# Notebook: a nanobody against a PadR N-terminal domain

The target is the transcription regulator PadR N-terminal domain-containing protein, from Bacteria.

Target sequence, numbered from 1 along the chain: MKLLSRQEEMLLIAVWRLQHDAYGVKIRELLKELTGKEWAFGAIFTMLDRLVQKELLTSYLTDPTPERGGRSKRIYQLRKDGKQALIEIQQVQKSLWDGLEGLSLEKN

Starting binder, a nanobody numbered the same way: EVQLVESGGGVVQPGGSLRLSCVASRINFRASDFAWYRQTPGNQRDWLATILDDGSTDYADSVKGRFTVSRDNAKNTVYLQMNSLRPEDTALYYCRDENGLYWGQGTLVTVSS

Structure prediction before any mutation:
């Protein structure tokens, strides 16, 4: 199992959810929507670079299109190992959370 | 091929200012996003500031309020204005095209008394 930070896990999830539209600005927008917090571009790009270096992501440069304001964008995609890492993390998270039934501010 | 050339580095005393330039060629500059990074020996490059094609900016906490990134689309140039410089700002400074992931060769900034 590859150990990822919580932020790296969220970034892999964002890339998966965006499919072929996973470029920096869109990733930042989705993370803000999902977490309610602004992410610095540097944090996102640094983690994307690291995740590509770890071979959990790959990337390619698109041709400019009118839909993206005529700009080339770097699109990220999960590699097989990135998908496997998320699957394994999800299984561990499920196991950890199974023991929390009855968790309440009013009990104990 | 894309070329990014940084300049404006030098030796400056603490509290001083420098303006770095990054001239880009063979790139659709107006449609590109750029960032500044710095590197000290033995460490990874640290992100400092980003400027998007629409002029929007973002900064690392360590430089916010002291550094300002800007761009001049007519000159295909990105700038980093560095004020209130400190010895810990001593580093090799790079610009990067955030779309194509092309780096410049860097310009050295030394802050010492």
């Amino acid at each position: 199992m590859k150990l990822l930070s919580r932020q790296e896990e969220m970034l892999l999830i964002a890339v998966w959810r965006l499919q072929h539209d996973a470029y920096g600005v869109k990733i930042r927008e989705l993370l803000k929507e999902l977490t309610g917090k602004e992410w610095a571009f540097g944090a996102i790009f640094t983690m994307l670079d690291r995740l590509v270096q770890k071979e959990l992501l790959t990337s390619y440069l698109t041709d400019p299109t009118p839909e993206r304001g005529g700009r080339s964008k770097r699109i990220y995609q999960l590699r097989k190992d990135g998908k496997q890492a998320l699957i394994e993390i999800q299984q561990v998270q499920k196991s950890l959370w199974d023991g929390l039934e009855g968790l309440s501010l009013e009990k104990n | 091929e894309v070329q990014l050339v940084e300049s404006g580095g030098g030796v400056v005393q603490p509290g001083g200012s420098l303006r770095l330039s990054c001239v880009a060629s063979r790139i659709n500059f107006r449609a590109s996003d750029f960032a500044w990074y710095r590197q000290t020996p033995g460490n990874q490059r640290d992100w400092l500031a980003t400027i998007l094609d629409d002029g929007s900016t973002d900064y690392a906490d360590s430089v916010k309020g002291r550094f300002t990134v800007s761009r001049d689309n007519a000159k295909n140039t990105v700038y980093l204005q560095m004020n209130s410089l400190r010895p810990e700002d001593t580093a090799l400074y790079y610009c990067r095209d955030e779309n194509g992931l092309y780096w410049g060769q860097g310009t050295l900034v030394t802050v010492s008394s």

Every structure and every outcome below is computed, not measured, so real binding could turn out differently from what is predicted here.

## CDR3 beside the 72–74 stretch, CDR2 beside F41

Step 1 makes three changes to the starting binder: L52→F in CDR2, and N99→G and L101→T in CDR3. In the starting model, binder L52 rests against target F41. Binder N99 makes two hydrogen bonds, one from its side chain to the backbone of target S72 and one from its own backbone to target R74. Binder L101 lies against the same R74.

Predicted affinity falls sharply, and the starting binder stays as the current lead. The model no longer settles on a trustworthy placement, so no new contacts can be read. Glycine has no side chain with which to replace N99's bond to S72, which may be part of the loss, but the three changes are not separated here.

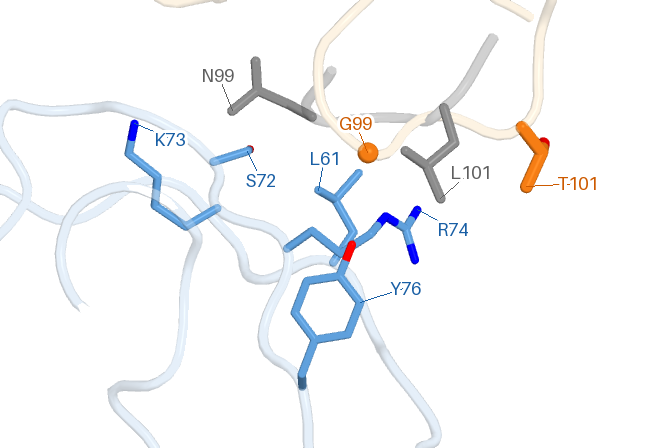
Close-up of N99→G and L101→T, laid onto the earlier design's pose, with the old side chains gray, the new ones orange, and target residues L61, S72, K73, R74 and Y76 blue. The close-ups each come from a single predicted structure, whose polar contacts are dashed; some don't hold up in repeat predictions, and the text doesn't count them.

## CDR1 beside R71

Step 2 is a single change in CDR1, A31→G. The alanine's small side chain sits against target R71, a long, positively charged residue in a loop.

Predicted affinity rises, and G31 joins the current lead. The contact itself becomes looser, with G31 only grazing target R71 and S72. The contacts therefore do not explain the gain. At most, they suggest that alanine's methyl group was contributing little beside a charged arginine.

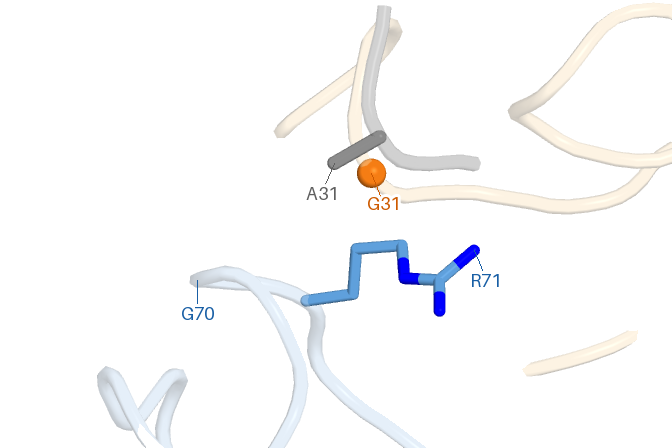
Close-up of A31→G, with target residues G70 and R71 drawn.

Step 3 combines G31→R in CDR1, D58→G in CDR2 and N99→V in CDR3. In the current lead, G31 has only its light touch on R71 and S72. Binder D58 forms a salt bridge with target R28 and a side-chain hydrogen bond to the backbone of target F41. N99 still holds the backbone of S72 and, through its own backbone, R74.

The result is a large drop in predicted affinity, so none of the three is kept. No dependable placement comes out of the model. One plausible reason is charge: an arginine is added close to the target's R71 while an acid that pairs with R28 is removed. How much each change costs cannot be told.

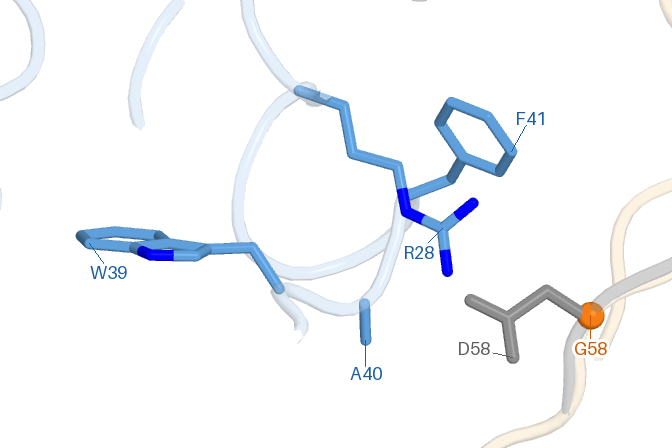
Close-up of D58→G, laid onto the earlier design's pose, with target residues R28, W39, A40 and F41 drawn.

## CDR2 beside V25 and F41

Step 4 pairs R30→K in CDR1 with L52→V in CDR2. R30 has no steady contact with the target, while L52 lies against target F41.

Predicted affinity is essentially unchanged, and the current lead stays as it was. K30 brushes target G69. V52 keeps F41 and also reaches target V25, a helix residue. Valine is smaller than leucine but just as greasy, so it probably suits these two nonpolar neighbors about equally well.

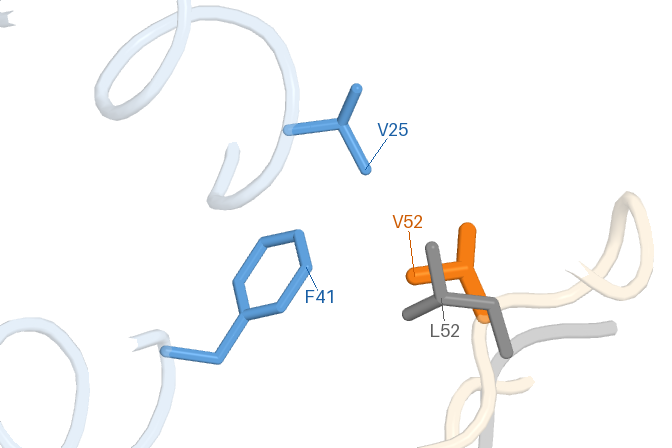
Close-up of L52→V, with target residues V25 and F41 drawn.

Step 5 brings L52→V back, this time with S32→T in CDR1 and N99→D in CDR3. S32 touches nothing on the target. L52 sits on F41, and N99 has its two hydrogen bonds, to the backbone of S72 and to R74.

This time predicted affinity increases, and all three changes enter the current lead. V52 again meets V25 and F41, and T32 still has no target contact. D99 gives up the bond to S72 but forms a salt bridge with target K73 and keeps its backbone bond to R74. Elsewhere, G31's backbone now bonds to K73, and binder W47, a framework residue, gains contact with F41. Because L52→V made no clear difference in step 4, the new acid facing a lysine is the likelier source of the gain, though the step does not isolate it.

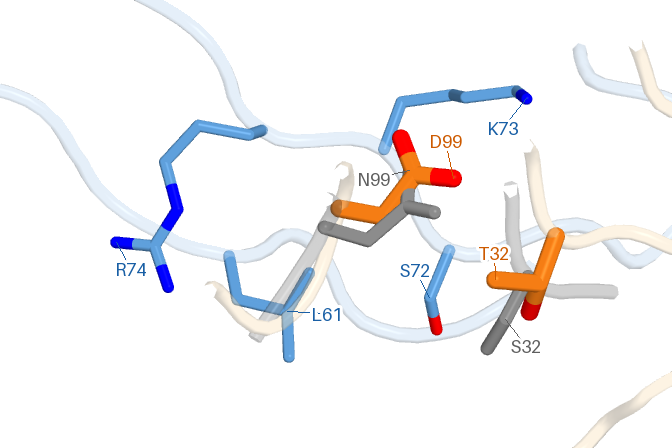
Close-up of N99→D and S32→T, with target residues L61, S72, K73 and R74 drawn.

## Charged positions in CDR2 and CDR3

Step 6 changes G31→L in CDR1 and R96→Y in CDR3. G31 contributes its backbone bond to target K73. R96 forms a salt bridge with target D49, an acid on a helix.

Predicted affinity drops a long way, and the current lead is unchanged. The modelled complex is too uncertain to show what L31 and Y96 do. Tyrosine carries no positive charge to pair with D49, which may explain part of the fall; L31 could also be responsible.

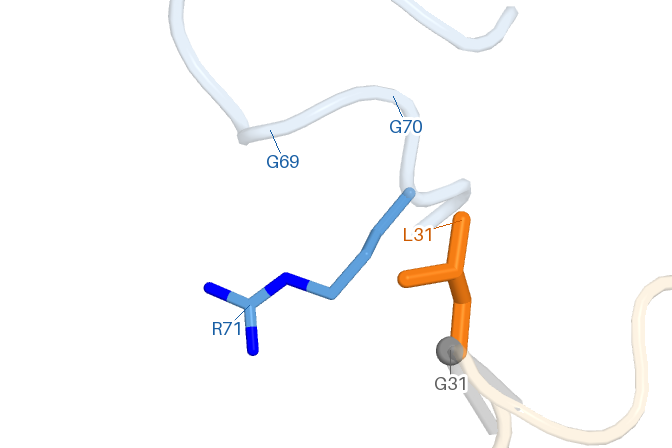
Close-up of G31→L, laid onto the earlier design's pose, with target residues G69, G70 and R71 drawn.

Step 7 replaces two acids in CDR2, D53→W and D58→I. D53 lies against target R71 and forms salt bridges with both R71 and K73. D58 pairs with target R28, bonds to the backbone of F41 and rests against F41's side chain.

Both replacements are dropped, because predicted affinity decreases greatly. The new side chains have no reliable modelled position. Neither tryptophan nor isoleucine carries a negative charge, so the likely cost is two acids' worth of pairing with R28, R71 and K73.

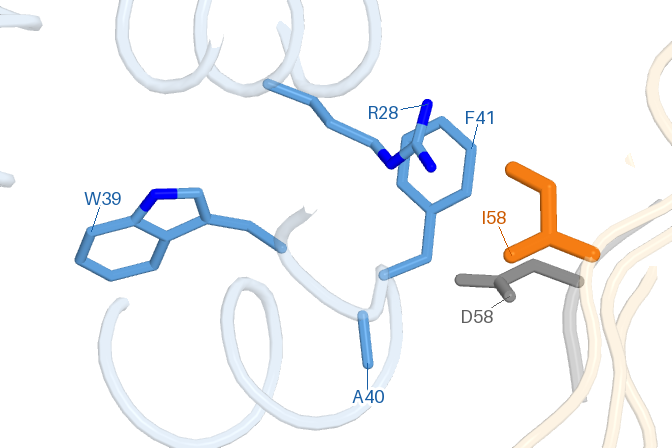
Close-up of D58→I, with target residues R28, W39, A40 and F41 drawn.

Step 8 returns to D53, now as D53→G, together with R96→V. The contacts at stake are D53's salt bridges with R71 and K73 and R96's salt bridge with D49.

Again the predicted affinity falls by a large margin, and the current lead stands. No clear pose is available for G53 or V96. Both changes remove a charge that had an opposite partner on the target, which fits the direction of the result without showing which loss weighs more.

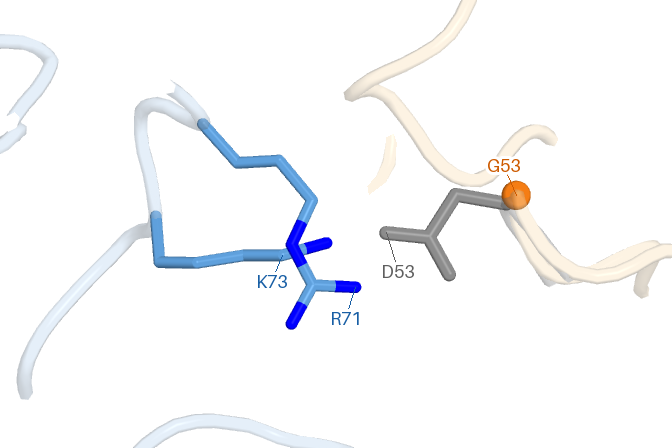
Close-up of D53→G, laid onto the earlier design's pose, with target residues R71 and K73 drawn.

Step 9 places two aromatic residues in CDR3, D99→W and L101→F. D99 has its salt bridge with K73 and its backbone bond to R74, while L101 lies against R74.

Much weaker predicted binding follows, and neither change is carried forward. Where W99 and F101 would sit cannot be read with confidence. Tryptophan is bulky and uncharged, so it probably cannot stand in for an acid beside K73; the part played by F101 stays open.

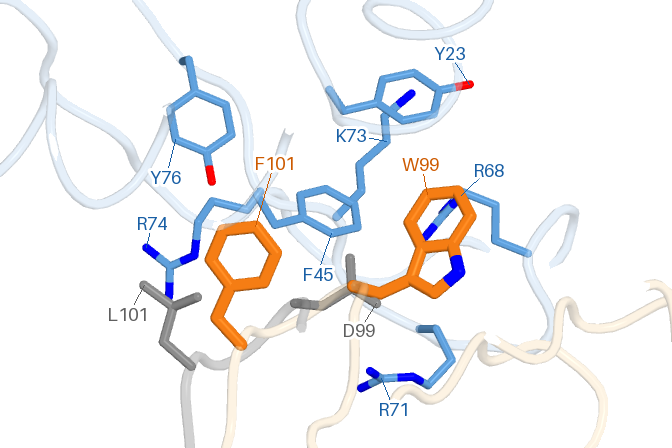
Close-up of D99→W and L101→F, with target residues Y23, F45, R68, R71, K73, R74 and Y76 drawn.

Step 10 makes three changes in CDR3: R96→G, E98→D and L101→I. R96 pairs with D49, E98 rests against target F45, and L101 against R74.

Predicted affinity declines steeply, leaving the current lead in place. The model gives no dependable view of the new contacts. E98→D and L101→I are mild swaps, whereas R96→G removes a whole charged side chain, so the lost pairing with D49 is the first suspect, though not a proven one.

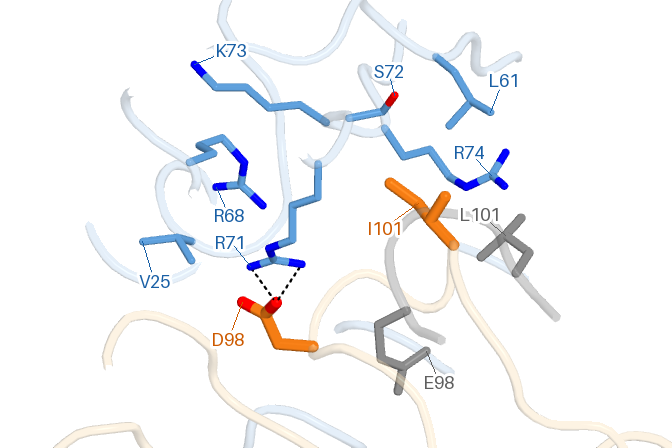
Close-up of L101→I and E98→D, with target residues V25, L61, R68, R71, S72, K73 and R74 drawn.

## CDR1 and its neighbors

Step 11 changes two adjacent CDR1 residues, G31→S and T32→S. G31 offers only its backbone bond to K73, and T32 has no steady target contact.

Predicted affinity improves, so S31 and S32 both join the current lead. S31 keeps the backbone bond to K73, lies against R71, and adds a side-chain hydrogen bond to the backbone of S72. S32 still touches nothing on the target. D99 gains a side-chain bond to the backbone of R74. Serine is small and polar, which fits a site beside backbone and charged groups, but the two changes arrive together and share the gain.

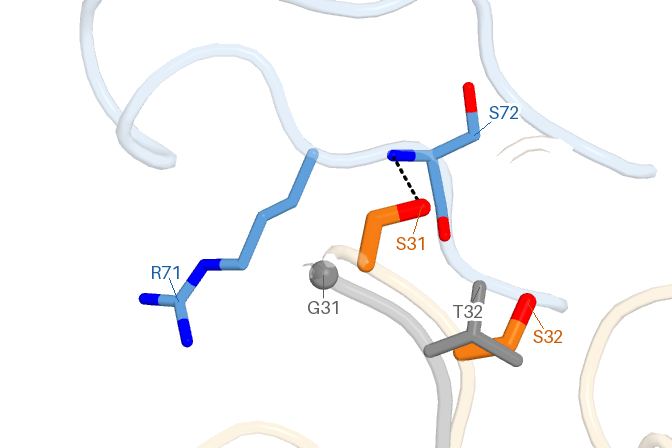
Close-up of G31→S and T32→S, with target residues R71 and S72 drawn.

Step 12 takes position 31 back to glycine, S31→G, alongside R30→K. S31 has the three contacts just described; R30 has none that is steady.

There is no real shift in predicted affinity, and the current lead keeps R30 and S31. K30 grazes R71, and G31 retains only the backbone bond to K73. The side-chain contacts of S31 may therefore be worth little overall, unless K30 is making up for their loss.

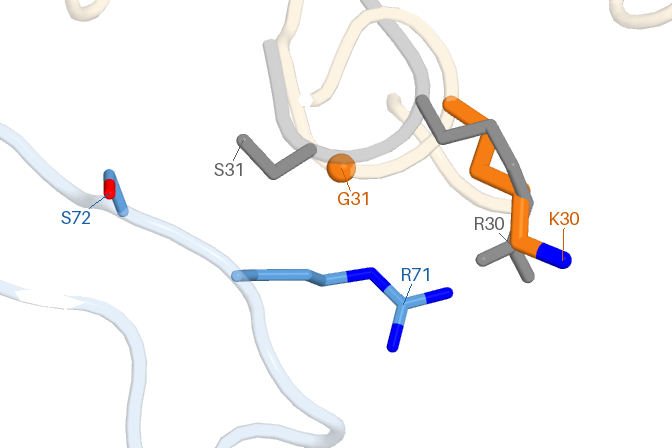
Close-up of S31→G and R30→K, with target residues R71 and S72 drawn.

Step 13 keeps S31 and tries R30→K with S32→T. Neither old residue has a steady contact with the target.

Predicted affinity falls, and both changes are discarded. K30 and T32 make no steady target contact either, but the surroundings shift. The side-chain bonds from S31 to the backbone of S72 and from D99 to the backbone of R74 disappear, while binder G100 gains a backbone bond to R74. R30→K did no visible harm in step 12, so suspicion leans toward position 32.

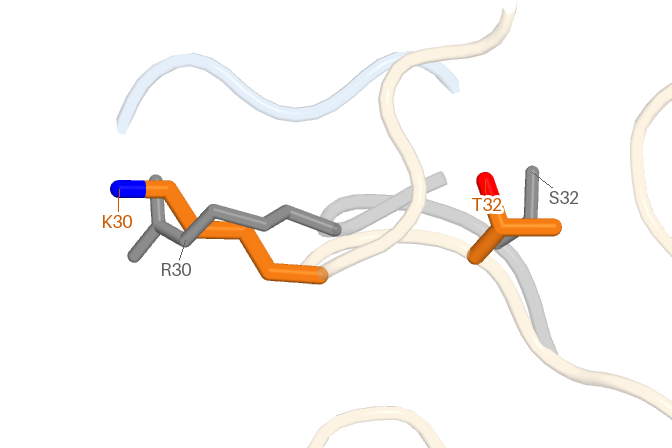
Close-up of R30→K and S32→T, where no target residue is close enough to be drawn.

Step 14 swaps two acids for uncharged polar residues, D53→T in CDR2 and D99→Q in CDR3. D53 pairs with R71 and K73. D99 pairs with K73 and makes two bonds to R74, one from its backbone and one from its side chain to R74's backbone.

A severe loss of predicted affinity results, and the current lead holds. No trustworthy arrangement of T53 and Q99 emerges. Both new residues can still form hydrogen bonds, which suggests that polarity without negative charge is not enough here.

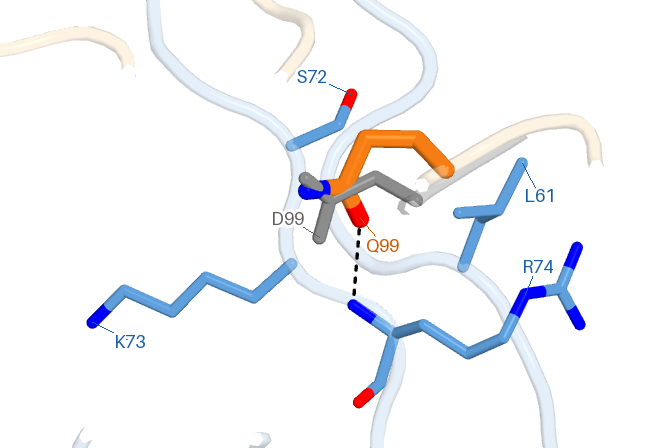
Close-up of D99→Q, with target residues L61, S72, K73 and R74 drawn.

Step 15 tests S32→T alone. S32 has no steady contact with the target.

Even so, predicted affinity decreases, and S32 stays. T32 also makes no steady contact, but S31 beside it loses its side-chain bond to the backbone of S72. Threonine's extra bulk may disturb its neighbor, so the effect looks indirect.

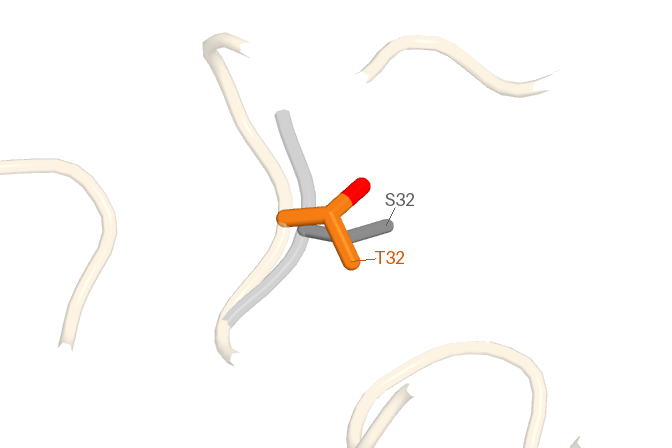
Close-up of S32→T, where no target residue is close enough to be drawn.

## The acids and the residues around them

Step 16 lengthens one acid and removes another: D53→E in CDR2 and E98→I in CDR3. D53 contacts R71 and forms salt bridges with R71 and K73, while E98 lies against F45.

Predicted affinity plunges, and neither change is adopted. E53 still pairs with R71 but no longer with K73, and I98 remains against F45. S31 loses its bonds to S72 and K73, and W47 loses its contact with F41. The longer acid seems unable to serve both positive residues at once, though E98→I may also contribute.

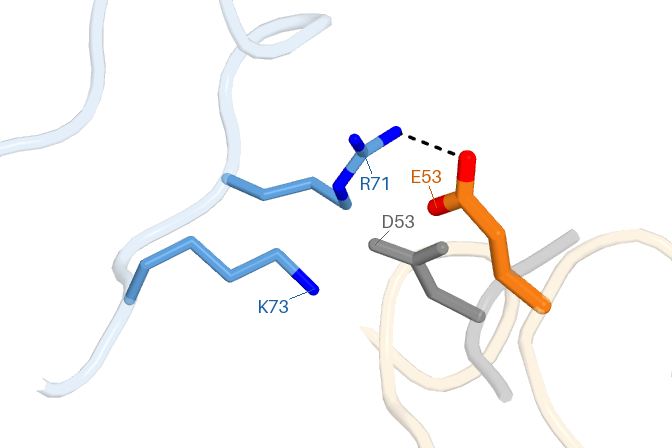
Close-up of D53→E, with target residues R71 and K73 drawn.

Step 17 changes neighboring CDR3 residues, E98→M and D99→I. E98 rests against F45, and D99 has its salt bridge with K73 and its two bonds to R74.

The outcome is another large fall in predicted affinity, and the current lead survives intact. M98 stays on F45. I99 lies against S72 and keeps only the backbone bond to R74. D58 gains contact with A40, but S31 loses its bonds to S72 and K73, and binder D33 in CDR1 loses its salt bridge with K73. Greasy isoleucine cannot pair with K73, which probably accounts for some of the damage.

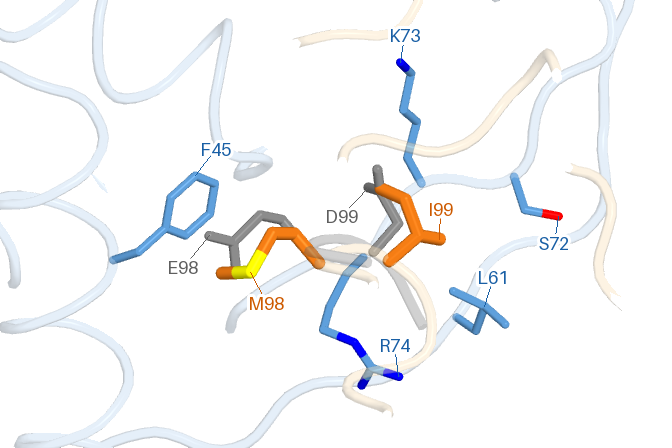
Close-up of D99→I and E98→M, with target residues F45, L61, S72, K73 and R74 drawn.

Step 18 combines S31→L and D33→L in CDR1 with R96→P in CDR3. S31 contacts R71, S72 and K73, D33 forms a salt bridge with K73, and R96 forms one with D49.

Predicted affinity collapses, and all three are rejected. The new contacts cannot be judged, since the pose is unreliable. Two charged partners are replaced by nonpolar residues, a likely reason for the loss, but the three effects cannot be divided.

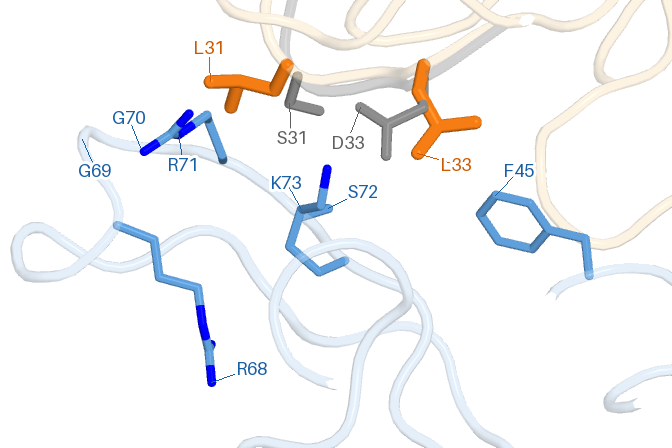
Close-up of D33→L and S31→L, laid onto the earlier design's pose, with target residues F45, R68, G69, G70, R71, S72 and K73 drawn.

## Position 52 once more

Step 19 is a single change in CDR2, V52→M. V52 touches both V25 and F41.

Predicted affinity falls heavily, and V52 is retained. M52 keeps F41 but loses V25, and S31 loses its side-chain bond to S72. Methionine is longer than valine and may fit less well, yet L52 also lacked V25 in an earlier lead, so the contacts do not fully explain so large a drop.

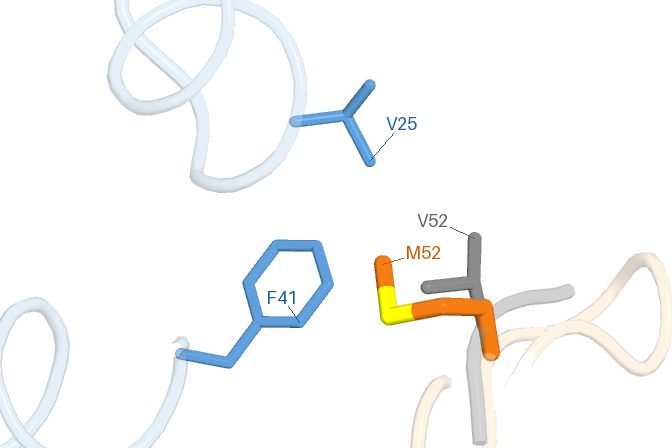
Close-up of V52→M, with target residues V25 and F41 drawn.

The current lead after step 19 is the one set in step 11, and it is the best design overall. It differs from the starting binder by A31→S, L52→V and N99→D. Its predicted affinity is far higher than the start's, and confidence in its modelled interface is moderate.

Final design: EVQLVESGGGVVQPGGSLRLSCVASRINFRSSDFAWYRQTPGNQRDWLATIVDDGSTDYADSVKGRFTVSRDNAKNTVYLQMNSLRPEDTALYYCRDEDGLYWGQGTLVTVSS

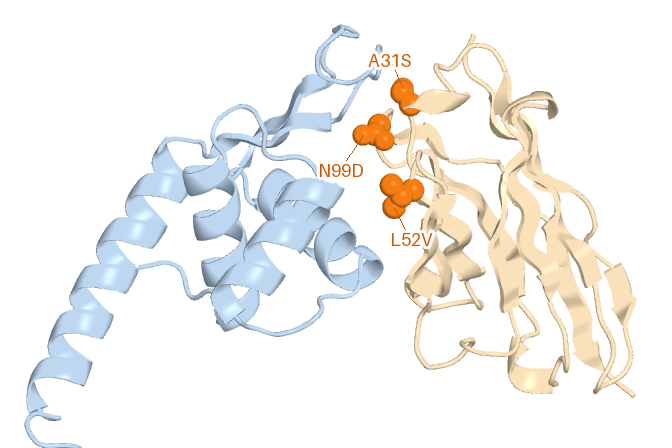
The whole final complex, with the target pale blue, the binder pale orange, and the side chains that differ from the start shown as orange spheres.

## What this target wants from a binder

The predictions favor a binder that answers the target's positive charges with acids. D53 faces R71 and K73, D99 and D33 face K73, and D58 faces R28. At position 53, every replacement tried, including the longer acid glutamate, came with a large predicted loss. At 99, aspartate looks better than asparagine, and uncharged replacements fared badly. Nearly all of these changes came with others, so the weight of each acid remains uncertain.

One positive charge is also favored: R96, opposite D49. Every set of changes that removed it did much worse, though never in isolation.

Beside V25 and F41, position 52 wants a compact nonpolar side chain. Valine does well and leucine looked about equal early on. Methionine is clearly disfavored, and phenylalanine appeared only in a failing combination.

In CDR1, position 31 favors something small. Glycine and serine look similar, while the sets containing leucine or arginine did poorly. Position 32 is better as serine than threonine even without touching the target, a reminder that a residue can matter through its neighbors.

In CDR3, L101 beside R74 and E98 beside F45 are best left alone, although their replacements were never tested singly. Above all, the predictions advise against trading a paired charge for a bulky, greasy or merely polar side chain.